# Shaping a minibinder against a STAS/SEC14 domain-containing protein

The target, from Pseudomonadota: MITLETRDNRVEATVFGEFTLADFRAFEEQIEYANRFHGPVRLLLDLRQMISYTIDVAWEELKFTRAHPDAFDRIAILTDDDWLMWIAWIERFFVHAEIRTFTDEDAARAWLDEPATNAAD

The starting binder, 89 residues long: SKAEDKAAQTMLEQFLFMVELMKELAENFPELMAEIEDVEADLLKHREQLQSGEKSASEILPLKEEIYKRLGPIRKKLQAAMAEEAANQ

The site is mostly helical and hydrophobic. Target I55, A58, W59 and L62 form one stretch, and W83, W86, I87, W89, I90, F93 and F94 another, with charges at R66, D81 and D82. The binder meets it through helices 1 and 3.

All structures and outcomes here are computed, not measured. Each step modifies the best design so far, called the reference.

## M18Q and Y68N

M18 in helix 1 and Y68 in helix 3 both lie against target W83. What happens with polar amides in their place?

Predicted affinity is higher, and this becomes the reference. Q18 still meets W83, while N68 has no lasting contact. The binder shifts, bringing its F17 and L21 onto target W83 and its L25 onto W86, which may explain the gain.

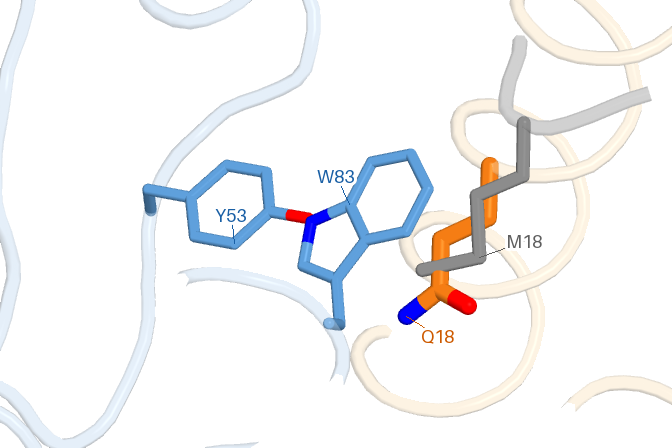
M18Q near target Y53 and W83, with the old side chain gray, the new one orange and target residues blue. Dashes in these pictures mark polar contacts in a single prediction; some don't hold up in repeat predictions, and the text doesn't count them.

## Q18M, K64R and N68Y

Q18 touches target W83, while K64 and N68 lack steady partners. How does restoring methionine and tyrosine fare alongside K64R?

It comes out behind in the prediction and is dropped. M18 reaches target W83, W86 and I87, but Y68 only grazes the surface. The packing gained in the previous step disappears, a plausible cause.

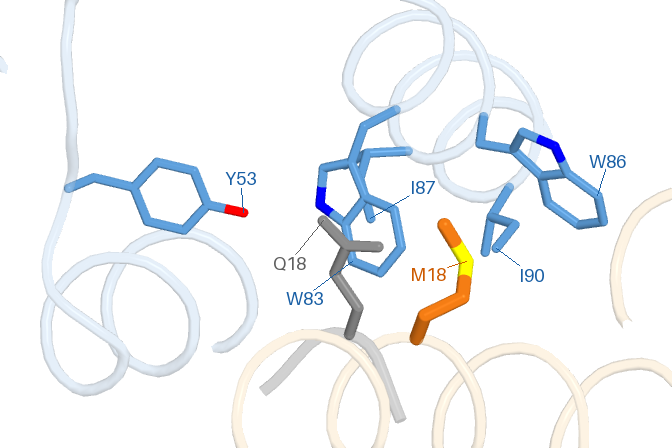
Q18M beside target W83, W86 and I87.

## L21E and M82H

L21 rests on target L62, W83 and I87, and M82 on I90. How do more polar replacements do here?

The variant is predicted to bind far worse and cannot be placed reliably. Burying glutamate's charge among hydrophobic groups is probably costly, though histidine may contribute.

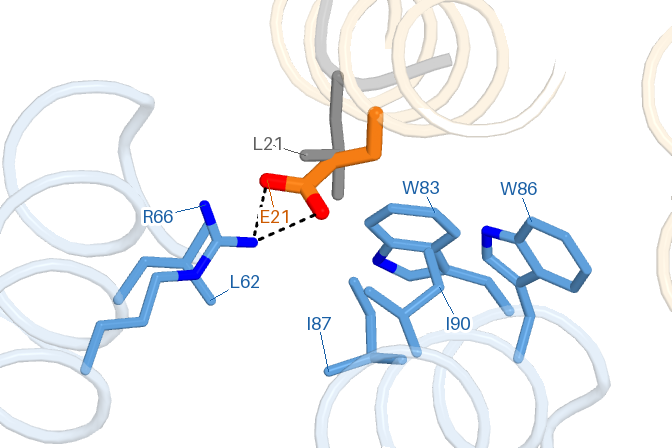
L21E among target L62, W83 and I87.

## T10S, E20D and R75E

T10 brushes target S52, and E20 touches W59. R75 lies against target W83 and W86, with a backbone hydrogen bond to W86. What follows from two smaller side chains and a reversed charge?

Predicted affinity is lower, and the pose is uncertain. Arginine's flat, positive tip suits tryptophan rings, so its loss may be part of the cost.

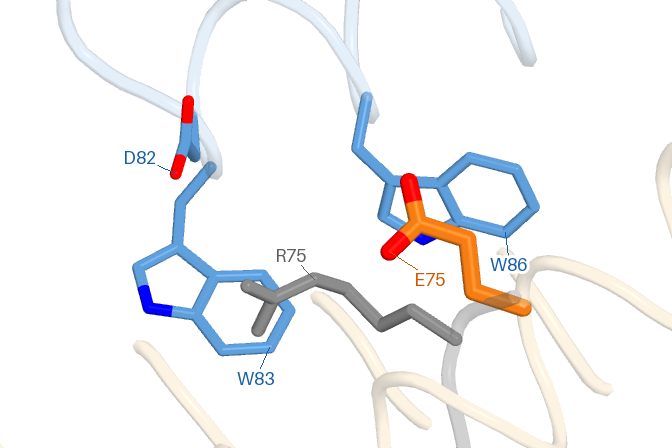
R75E near target D82, W83 and W86.

## Q18F and Q79W

Q18 contacts target W83, and Q79 contacts W86 and W89. What do aromatic replacements do on this aromatic surface?

They are expected to hurt. F18 adds target I87, but W79 keeps only W89. As the pose shifts, binder F17, L21 and R75 leave target W83, suggesting that the bulk disturbs neighboring packing.

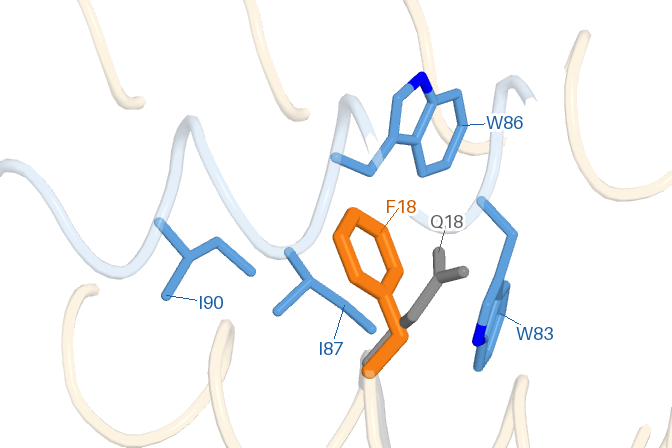
Q18F near target W83 and I87, with the old binder laid onto the new pose.

## R75V and Q79I

R75 and Q79 together cover target W83, W86 and W89. How do branched hydrophobic side chains compare?

They come out far behind in the prediction, without a dependable pose. Valine and isoleucine have less reach and are less comfortable in helices, and either could matter.

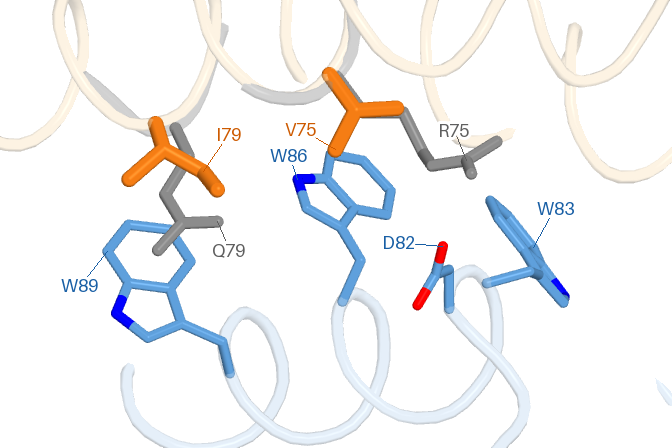
R75V and Q79I, overlaid on the earlier pose, near target W83, W86 and W89.

## E13D, E24R and L25E

In helix 1, E13 touches target I55, E24 forms a salt bridge with R66, and L25 meets W86 and I90. What does redistributing charge do?

Predicted affinity is much lower, and the placement is unclear. Binder R24 may repel target R66, while E25 would bring charge to a hydrophobic patch.

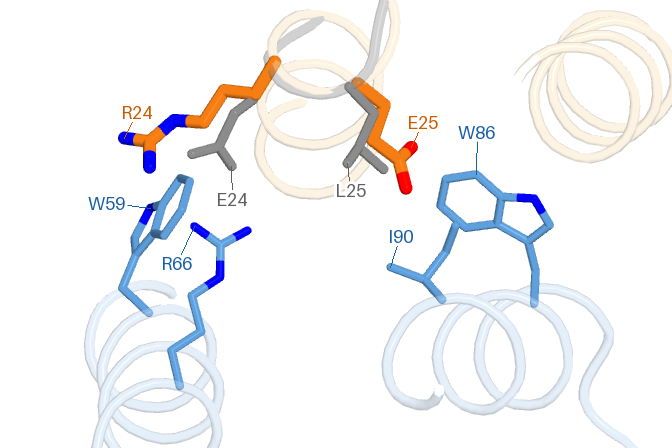
L25E and E24R, overlaid on the earlier pose, near target R66, W86 and I90.

## R75H and Q79M

The reference's R75 and Q79 still lie along the target's tryptophans, sharing W86. What about histidine and methionine?

This pair is predicted to bind worse. With no trustworthy pose, the contacts cannot say why.

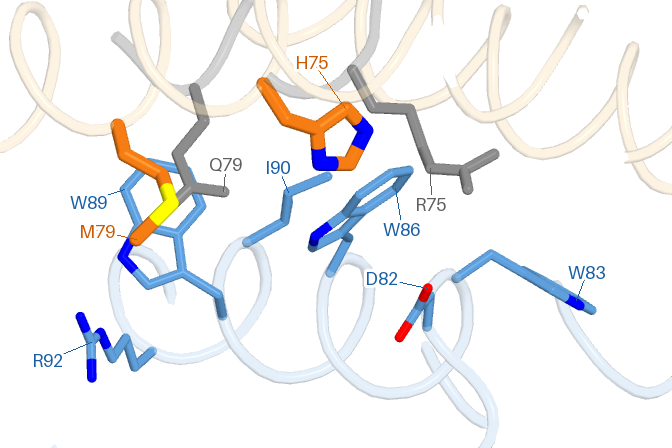
R75H and Q79M beside target W83, W86 and W89.

## F17M, Q79F and A83M

F17 spans target Y53, I55, A58, W59, L62 and W83. Binder Q79 meets target W86 and W89, and binder A83 also meets W89. What if helix 1 loses a ring and helix 3 gains bulk?

Predicted affinity is about unchanged, so the reference stays. M17 keeps only target Y53 and I55, while F79 meets W89, I90 and F93, and binder M83 touches target F93. Gains on one helix may offset losses on the other.

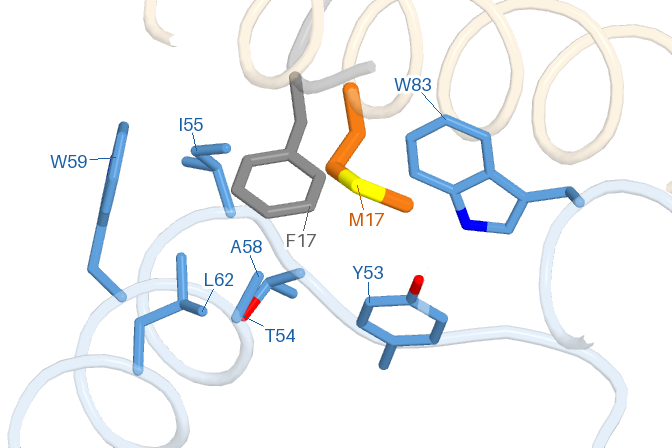
F17M among target Y53, I55, W59 and L62.

## Q14R, Q18M and N68Y

Q14 touches target Y53 and hydrogen-bonds to its backbone, Q18 meets W83, and N68 has no steady partner. How do methionine and tyrosine fare with arginine at 14?

The design is predicted to bind far better and becomes the reference. In a shifted pose, R14 forms a salt bridge with target D81 and lies against W83, with a backbone hydrogen bond to it. M18 covers target W83, W86 and I87, while Y68 meets D82 and W86 and hydrogen-bonds to W83's backbone.

Only Q14R separates this design from the start, which it also far outranks. That isolates the arginine, whose salt bridge probably anchors the surrounding packing.

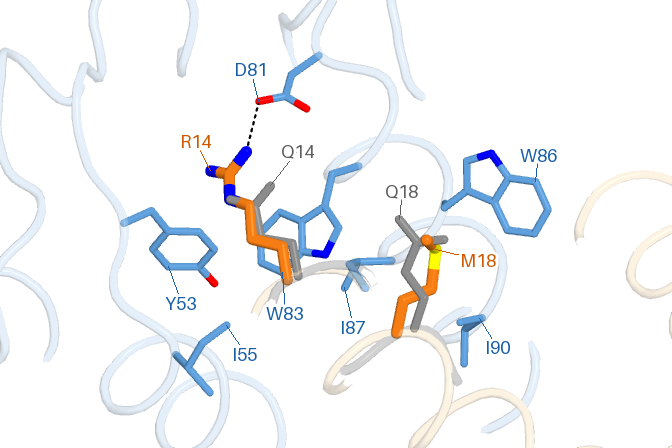
Q14R and Q18M near target D81, W83 and W86, with the old binder laid onto the new pose.

## M18S and L21I

M18 now covers target W83, W86 and I87, and L21 meets W59, L62, I87 and I90. What comes of shrinking one and rebranching the other?

The replacements are expected to hurt badly, and no reliable pose emerges. Serine probably leaves hydrophobic surface uncovered, and isoleucine may fit differently.

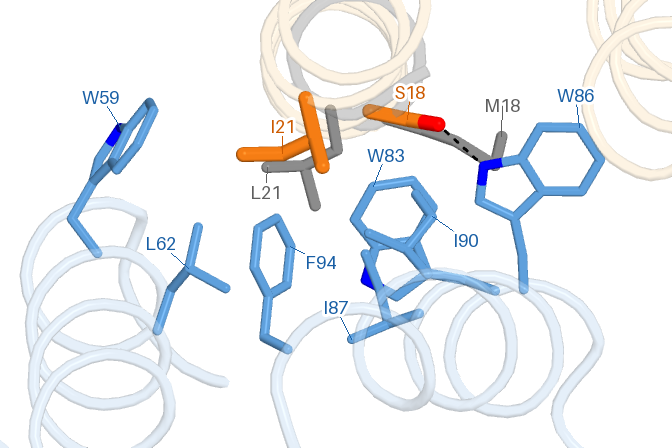
L21I and M18S among target L62, W83, W86 and I87.

## L25M, Y68F and R75Y

L25 touches target W89, I90, F93 and F94, Y68 hydrogen-bonds to W83's backbone, and R75 rests on W86 and W89. How does a less polar face perform?

It comes out far behind in the prediction. Y75 adds target I90, F93 and a hydrogen bond to W89's backbone. However, M25 loses target W89, F68 lacks tyrosine's hydrogen bond, and binder R14 loses its salt bridge and hydrogen bond. The added packing apparently cannot repay these losses.

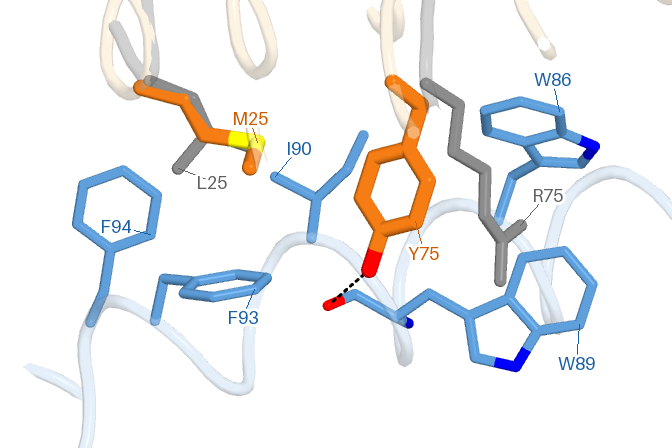
L25M and R75Y beside target W86, W89, I90 and F93.

## T10V, L71Q and R75L

T10 has no steady contact, L71 touches target W86, and R75 meets W86 and W89. What if all three switch polarity?

Predicted affinity is much lower. V10 and Q71 make no lasting contact, and L75 keeps only target W86. Binder M22 and Y68 also lose contacts, suggesting a loosening around that tryptophan.

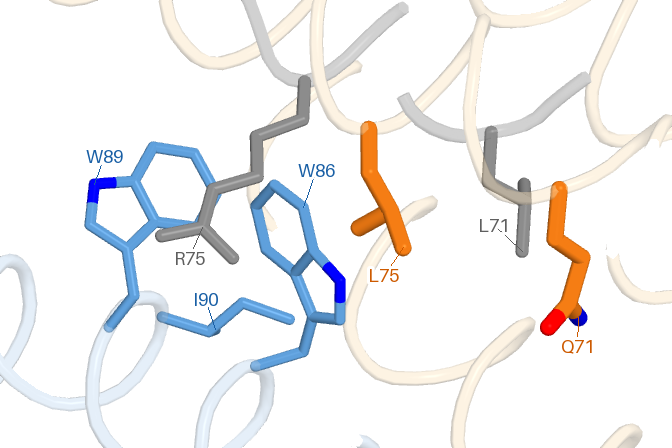
R75L and L71Q near target W86 and W89.

## F17H, R75M and Q79K

F17 bridges the target's two hydrophobic stretches, R75 lies on target W86 and W89, and Q79 hydrogen-bonds to W89. What happens with a more polar ring and a relocated positive charge?

The variant is predicted to bind far worse, with its position unresolved. Histidine may suit the oily patch less than phenylalanine or methionine, but its effect is not isolated.

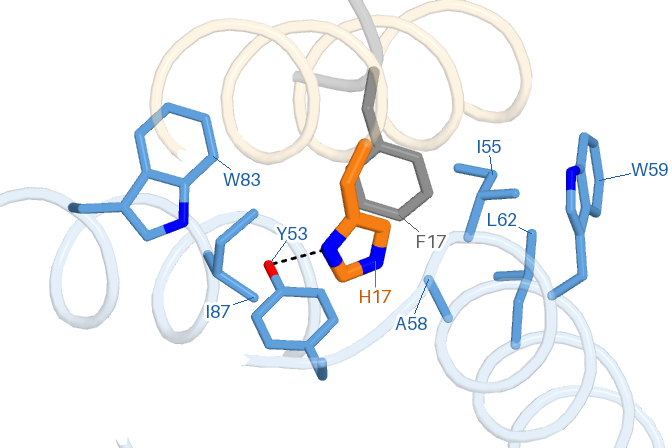
F17H among target I55, W59, L62 and W83.

## R14L, L25I and R75K

R14 pairs with target D81, while L25 and R75 both touch W89. How does removing one charge play out alongside two conservative replacements?

The combination is expected to hurt greatly. L14 meets target I55 and W83 but cannot form the salt bridge, a likely cost. K75 keeps both tryptophans, while I25 loses target W89 and binder L21 loses target I87.

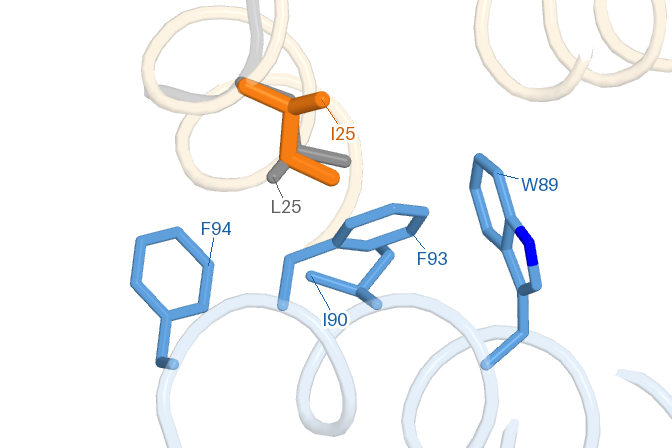
L25I beside target W89, I90, F93 and F94.

## E48S and R75H

E48, in helix 2, has no steady target contact, and R75 rests on target W86 and W89. What do serine and histidine change?

Predicted affinity is far lower, so the reference stands. H75 retains both tryptophans, but M22 loses target W86, and Q79 loses its hydrogen bond to W89. Histidine may unsettle its neighbors, though an indirect effect of E48S remains possible.

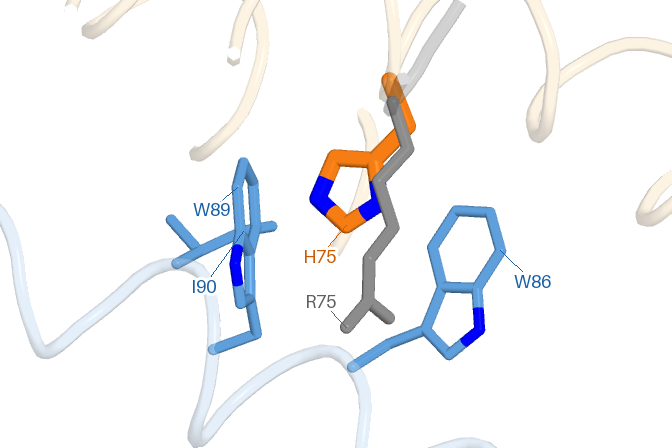
R75H beside target W86, W89 and I90.

## What this target wants

The best design overall is the starting binder with Q14R: SKAEDKAAQTMLERFLFMVELMKELAENFPELMAEIEDVEADLLKHREQLQSGEKSASEILPLKEEIYKRLGPIRKKLQAAMAEEAANQ

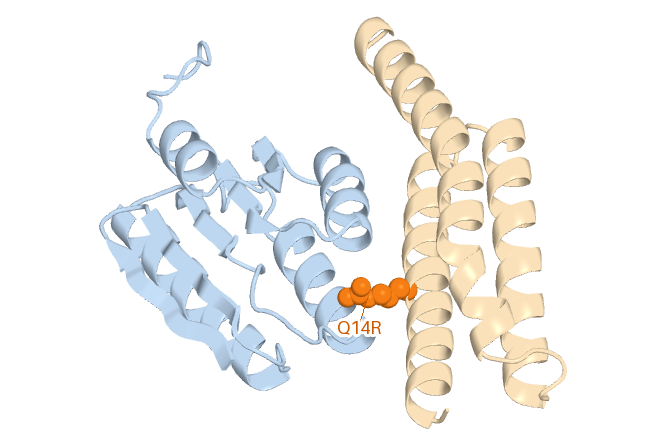
The final complex, with the target pale blue, the binder pale orange and the Q14R side chain as orange spheres.

On helix 1, the predictions favor a hydrophobic strip of F17, M18, L21, M22 and L25, flanked by salt bridges from R14 to target D81 and from E24 to target R66. Arginine at 14 has the clearest support, since the other positions change only in combination or not at all.

On helix 3, they favor Y68 and Q79 for hydrogen bonds, L71 and M82 for hydrophobic packing, and arginine at 75 across target W86 and W89. Every variant replacing R75 falls behind. The predictions also argue against putting charged or small polar residues in the hydrophobic strip, and against adding bulk that displaces existing contacts.